The starting design is a 90-residue helical minibinder that lays its second and third helices against a DUF5615 domain-containing protein from Bosea sp. AAP35. Every structure and every verdict on binding here comes from computation, not from measurement.

The target sequence: MPYPSNQFDAAVRFLFDECLTPRLVELVFDHGYVGSHVVQSGLGGRPDWMIANYAVEAGRIFVTNDGKDYRPIYRKFNRHPGLIVILPSVSAARQIDLLTRVLRFIDDQITVVDQLVQIDKHGKITMQDWTAQPI

The starting binder: DDELKEEGREIALEMGEKYGVDPGDEEYINDVIELYLEFIQMFMRFIIEERGLDEDDPEDQEEIRKHYRRAIKNFYKVVEKLIKRERRAQ

From helix 2, the binder's Phe39, Met42 and Phe43 gather around target Phe29, while its Phe46 rests on target Pro22, Val25 and Glu26. Helix 3 runs past target Asp30 and Gly32 toward the loop carrying target Ala10. Salt bridges tie binder Glu38 to target Arg13 and Arg60, and the binder's Arg51, Arg70 and Lys81 to acidic target residues. Each step makes substitutions in the running best and is judged against it.

The first step makes Val78→Ala and Leu82→Phe, and the modelled interface improves. Both sit on helix 3 and keep their partners, Ala78 against target Gly32 and Phe82 against target Ala10. Binder Phe39 now reaches that glycine too, as binder Lys81 leaves it. A smaller side chain may let the helix settle while the ring covers more loop, though neither is tested alone. Both carry forward.

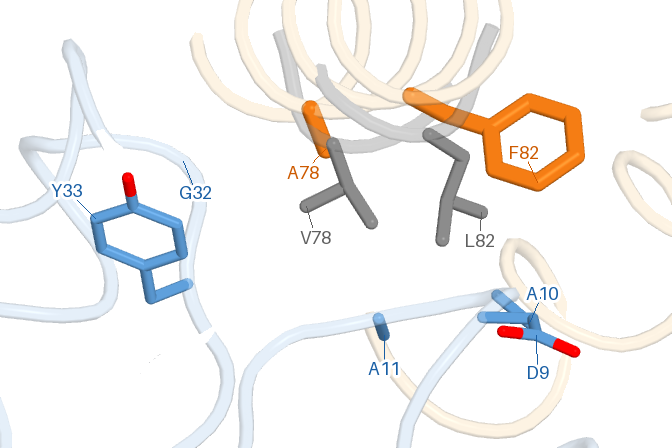
Val78→Ala and Leu82→Phe near target Gly32 and Ala10, with old side chains gray, new ones orange and target residues blue. Here and below, any dashes link polar atoms that lie close in one sampled model; the discussion ignores those that don't recur across predictions.

With Phe46→His, Glu50→Met and Ala89→Met, the modelled interface deteriorates sharply. Phe46 had covered target Val25, Glu26 and Gln40, whereas the other two positions only grazed the surface. The variant finds no reliable placement, so losing the hydrophobic ring is a plausible cause but only an inference.

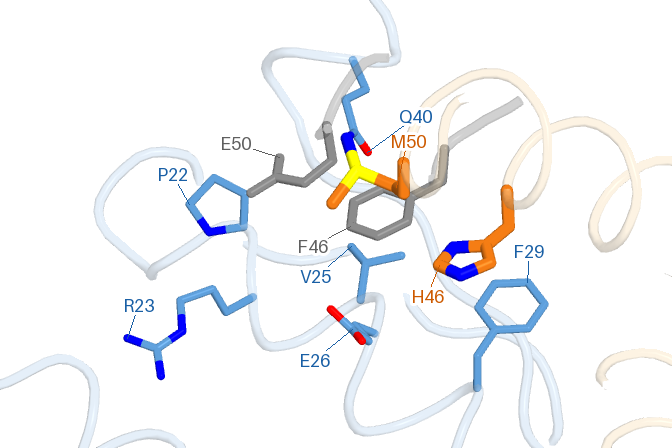
Phe46→His and Glu50→Met beside target Pro22, Val25, Glu26 and Gln40.

Pairing Phe39→Tyr with Arg70→Asn gives a far poorer predicted binder. Tyr39 stays against target Phe29 and adds a hydrogen bond to its backbone. On helix 3, however, the short, neutral Asn70 gives up the arginine's salt bridges to target Glu26 and Asp30 and finds no lasting partner.

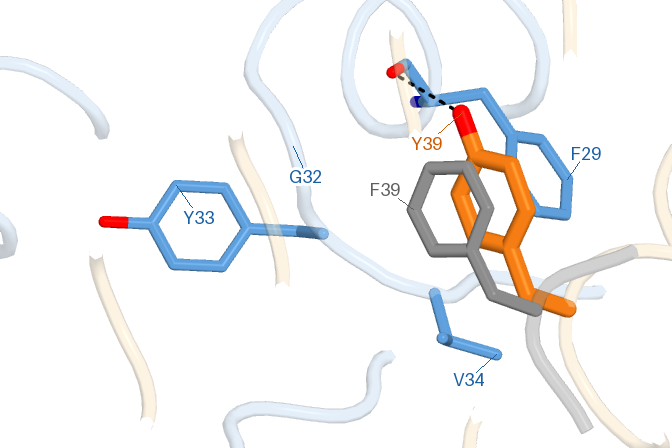
Phe39→Tyr with target Phe29, Gly32 and Val34.

Phe39→Tyr returns alongside Arg70→Trp, and predicted binding is essentially unchanged. The same salt bridges disappear, but Trp70 lies against target Phe29 and Asp30, and binder Lys77 pairs with that aspartate. Since the tyrosine is common to both steps, the difference lies at position 70, where a broad ring seems to compensate as asparagine cannot. The running best stands.

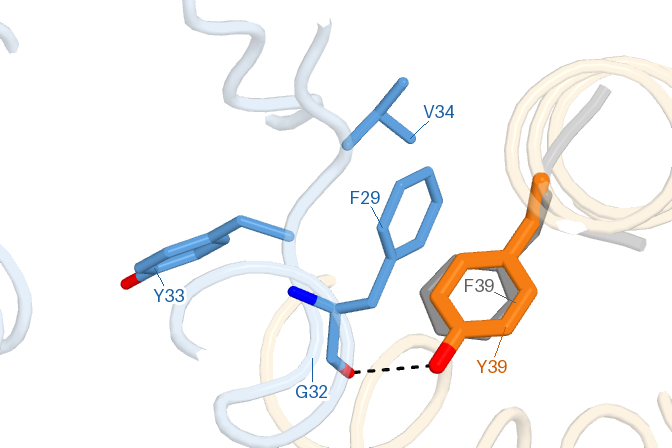
Phe39→Tyr facing target Phe29 and the stretch from Gly32 to Val34.

The combination of Phe46→His, Arg69→Glu and Ala89→Met underperforms in silico. His46 keeps target Val25 and Gln40 but lets go of Glu26. Position 69 has no lasting contact in either form, and Met89 reaches target Asp9 and Ala10. The smaller, more polar ring at 46 may cost more than the new contacts return.

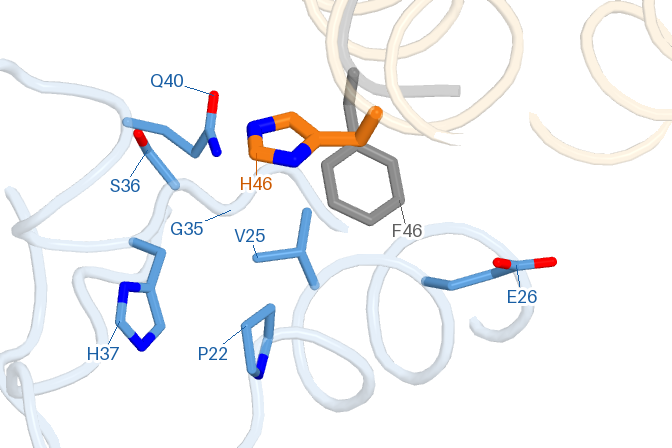
Phe46→His among target Val25, Glu26 and Gln40.

Together, Glu38→Gln and Phe46→Met are predicted to diminish binding. Neutral Gln38 reduces the salt bridge with target Arg13 to a hydrogen bond. Met46 touches target Glu26 and Phe29 but abandons Val25 and Gln40. Either change on helix 2 could be responsible.

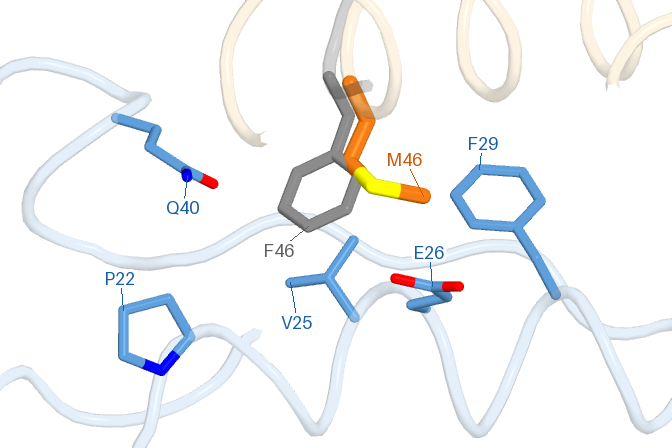
Phe46→Met near target Val25, Glu26, Phe29 and Gln40.

Next come Lys81→Tyr and Phe82→Asn, which are predicted to destabilize the complex severely. Lys81 had paired with target Asp107 and lain along His31 and Tyr33, while Phe82 covered target Ala10. No dependable binding mode emerges, perhaps because helix 3 loses a charge and a hydrophobic contact side by side.

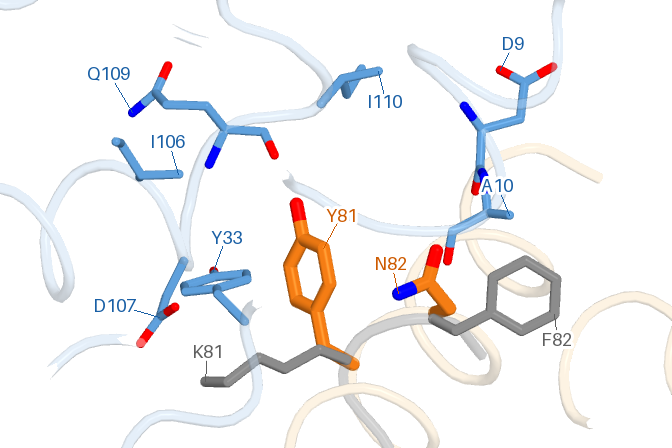
Lys81→Tyr and Phe82→Asn, with the variant laid onto the earlier pose, near target Ala10, Tyr33 and Asp107.

A variant carrying Phe39→Leu and Phe43→Pro underperforms badly in silico. Both original rings leaned on target Phe29, and without them the binder's position is uncertain. Proline also lacks the backbone hydrogen that a helix relies on, so it may distort helix 2 itself.

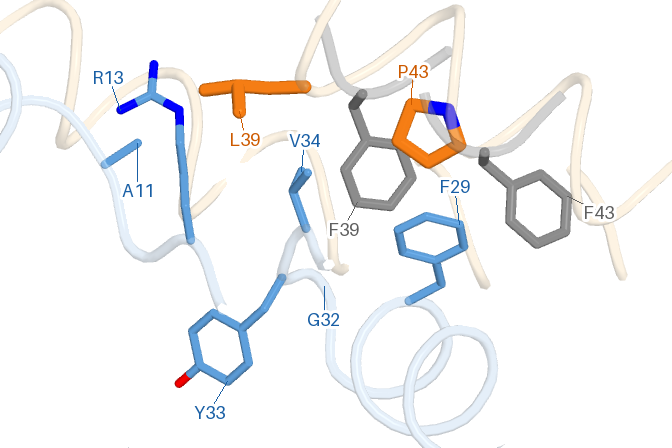
Phe39→Leu and Phe43→Pro around target Phe29, Gly32 and Val34.

Glu50→Trp with Arg51→Asn leaves the modelled interface about level. Trp50 settles on target Pro22, which the glutamate only brushed, while Asn51 drops the salt bridge to target Glu26. The gain and loss may cancel, and neither substitution is kept.

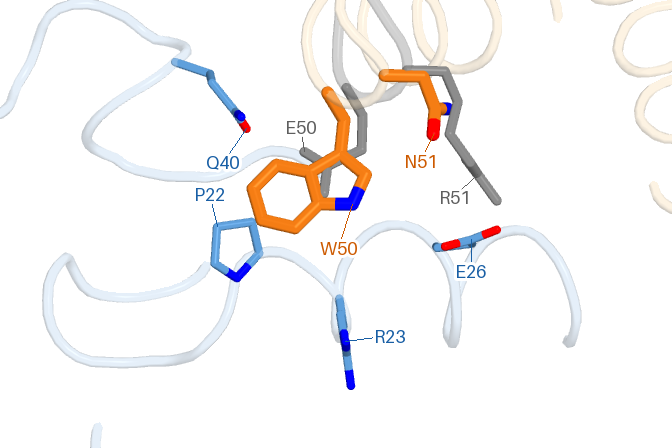
Glu50→Trp and Arg51→Asn beside target Pro22 and Glu26.

The trio of Glu50→Met, Arg88→Ala and Ala89→Met is predicted to boost binding. Met50 rests on target Pro22, and Met89 spreads over the target loop at Phe8, Asp9 and Ala10. Ala88 loses a hydrogen bond to the backbone of target Asp107 but still touches Ile110. Flexible, nonpolar side chains plausibly extend the interface at both ends, and all three substitutions join the running best. Both methionines also appeared in the second step, which points further toward His46 as the trouble there.

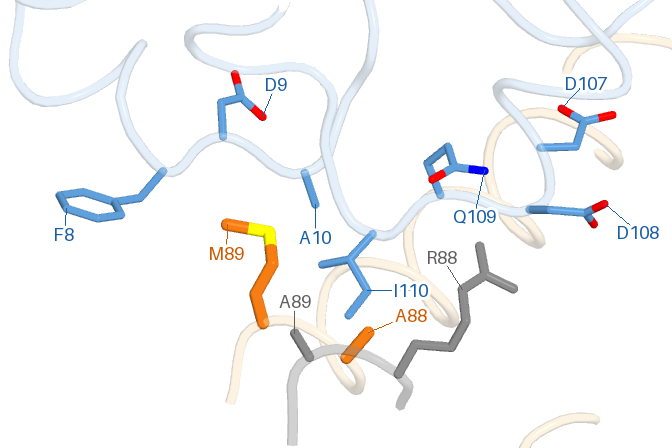
Arg88→Ala and Ala89→Met by target Phe8, Asp9, Ala10 and Ile110.

On this background, Phe39→Tyr, Arg51→Glu and Lys81→Met yield a poorer predicted binder. Tyr39 again bonds to the backbone of target Phe29. But Glu51 puts a negative charge beside target Glu26, and Met81 touches target Asp107 with no charge to offer it. The forfeited salt bridges are the likeliest explanation.

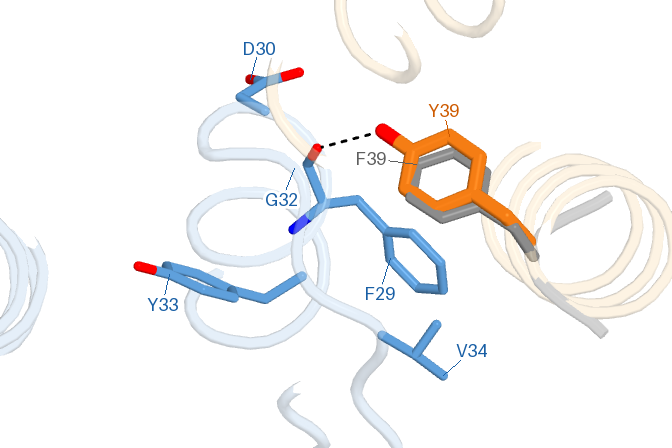
Phe39→Tyr alongside target Phe29, Gly32 and Val34.

After Glu38→Leu, Phe39→Leu and Glu86→Lys, the modelled interface deteriorates markedly. Leu38 still touches target Arg13 but cannot form the salt bridges to it and Arg60. Leu39 falls away from target Phe29 and Gly32, Lys86 leaves target Ala10, and the whole binder shifts. Hydrophobicity alone seems a weak replacement for matched charge and shape.

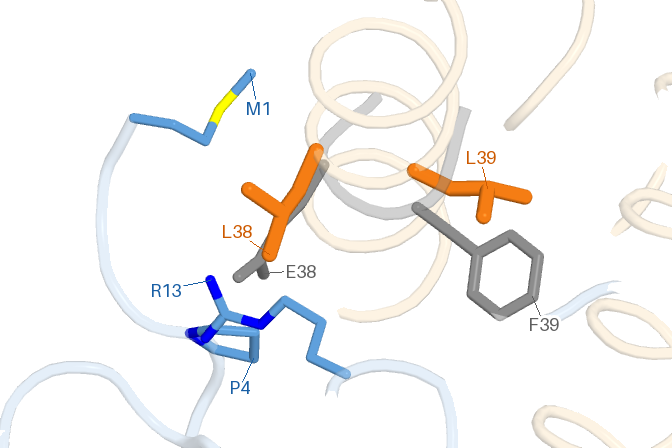
Glu38→Leu and Phe39→Leu, with the old binder laid onto the new pose, near target Met1, Pro4 and Arg13.

Glu6→Arg plus Phe46→His is predicted to diminish binding greatly. Position 6, on helix 1, had no lasting hold on the target, whereas Phe46 spanned target Pro22, Val25, Glu26 and Gln40. The variant cannot be placed with confidence, and suspicion again falls on the histidine.

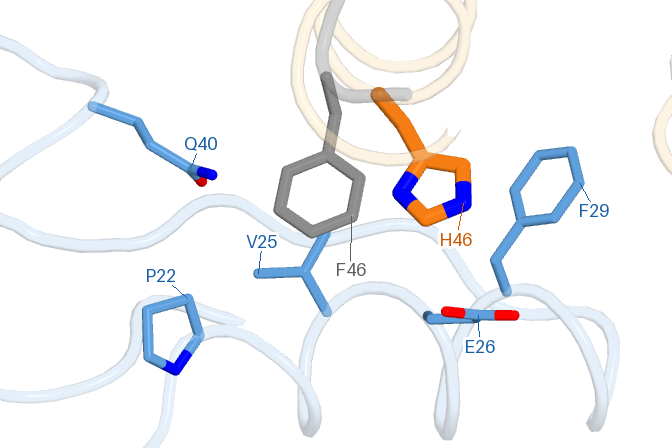
Phe46→His with target Pro22, Val25, Glu26 and Gln40.

Introducing Ile47→His, Arg51→Lys and Asn74→Arg produces a much poorer predicted binder. His47 gains contact with target Phe29, but Lys51, though still positive, loses target Glu26. Asn74 had nestled against target Phe29 and hydrogen-bonded to Asp30; the longer arginine meets that aspartate's backbone and target His31. The binder shifts, and its Met50 comes off target Pro22, suggesting that the new contacts disturb the wider fit.

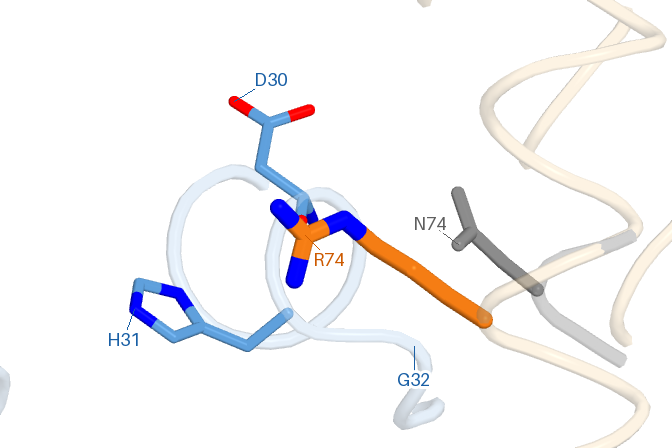
Asn74→Arg, with the old binder laid onto the new pose, by target Asp30, His31 and Gly32.

The set Arg51→Lys, Arg85→His and Glu86→Val underperforms in silico. Lys51 only skims target Glu26, again failing to reproduce the arginine's salt bridge. His85 trades contacts with target Ala10, Val12 and the Gln109 backbone for hydrogen bonds to the backbones of target Asp9 and Ile110. Binder Val86 and Met89 both lose target Ala10, so thinner coverage of that loop may contribute.

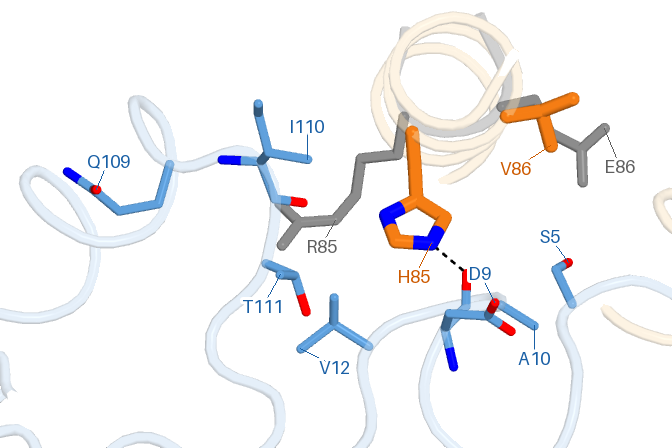
Arg85→His and Glu86→Val near target Asp9, Ala10, Gln109 and Ile110.

When Phe46→His is combined with Lys66→Arg, the modelled interface deteriorates steeply. No trustworthy arrangement of the complex remains to inspect. The swap at 66 is conservative and falls at a position with no regular target partner, so the likelier cause is losing phenylalanine from the patch around target Val25.

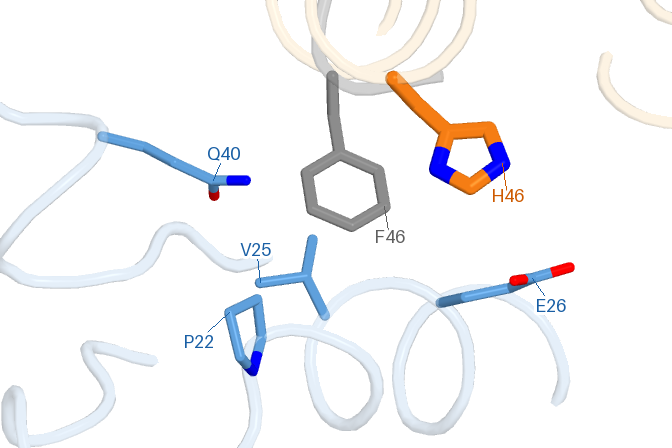
Phe46→His opposite target Pro22, Val25, Glu26 and Gln40.

Phe46→Val and Ala78→Asn are predicted to destabilize the complex substantially. Val46 is hydrophobic but short, touching target Phe29 in place of the patch the ring covered. Asn78 adds a hydrogen bond to the backbone of target Gly32, yet brings polar bulk to a close approach between the chains. The two effects cannot be separated here.

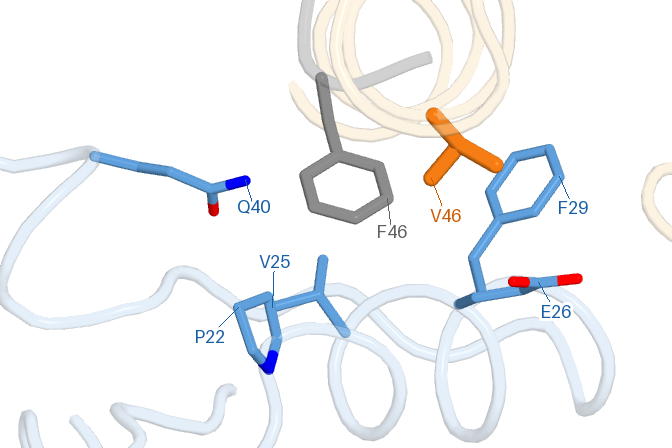
Phe46→Val near target Pro22, Val25, Glu26 and Phe29.

With Met42→Leu and Lys81→Glu, the design underperforms heavily in silico. Met42 had lain against target Val34 and Arg60, and Lys81 had paired with target Asp107. The variant has no convincing docked position. Glutamate would be expected to repel that aspartate, and branched leucine may fit less well than flexible methionine.

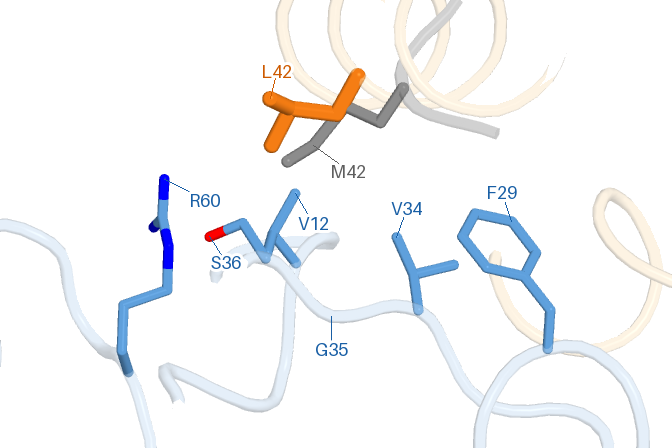
Met42→Leu among target Phe29, Val34 and Arg60.

Arg51→Glu, Ala78→Gly and Arg85→Ser make for a poorer predicted binder. Glu51 loses target Glu26, Gly78 hardly reaches target Gly32, and Ser85 keeps target Ala10 but not Val12 or Gln109. Binder Glu38 also loses its salt bridge to target Arg60. These losses may add up, and glycine could loosen the helix too.

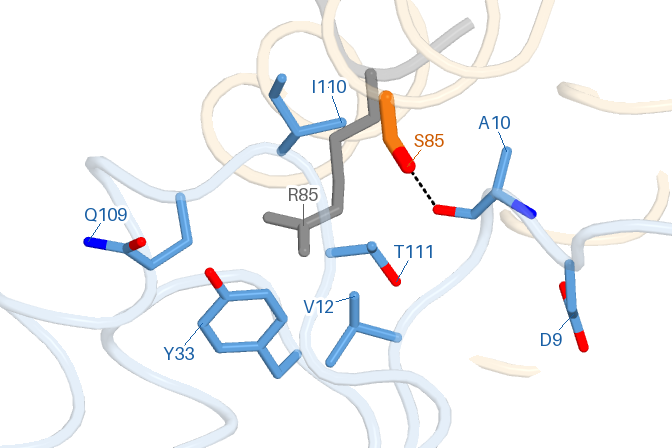
Arg85→Ser beside target Ala10, Val12 and Gln109.

The overall best design carries Glu50→Met, Val78→Ala, Leu82→Phe, Arg88→Ala and Ala89→Met. It outperforms the starting design in silico, and its interface is predicted with confidence.

Its sequence: DDELKEEGREIALEMGEKYGVDPGDEEYINDVIELYLEFIQMFMRFIIEMRGLDEDDPEDQEEIRKHYRRAIKNFYKAVEKFIKRERAMQ

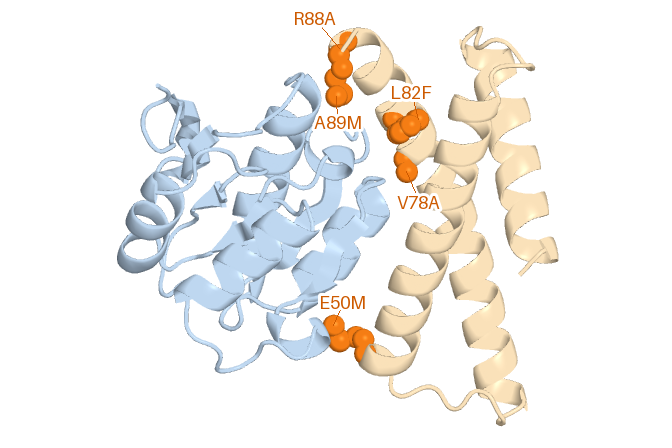
The whole final complex, with the target pale blue, the binder pale orange and side chains that differ from the start as orange spheres.

Against this target, the predictions favor an aromatic center on helix 2: binder Phe39 and Phe43 on target Phe29, binder Met42 alongside, and binder Phe46 across target Pro22, Val25, Glu26 and Gln40. Every variant that replaces Phe46 fares worse, although each carries other substitutions. Tyrosine at 39 can be tolerated, while leucine there appears only in much poorer designs.

Around that center, they favor complementary charges: binder Glu38 for target Arg13 and Arg60, binder Arg51 for target Glu26, binder Arg70 for target Glu26 and Asp30, and binder Lys81 for target Asp107. Tryptophan may stand in at 70, but lysine does not recover the salt bridge at 51. Binder Asn74 and Arg85 supply hydrogen bonds worth keeping.

The predicted gains come as groups: a small Ala78 over target Gly32 with Phe82 on target Ala10, then Ala88 with methionines at 50 and 89 that reach target Pro22 and the Phe8 to Ala10 loop. The models argue for extending nonpolar contact at these edges, and against shrinking the central rings, reversing or simply removing the paired charges, or putting proline or glycine into the contact helices.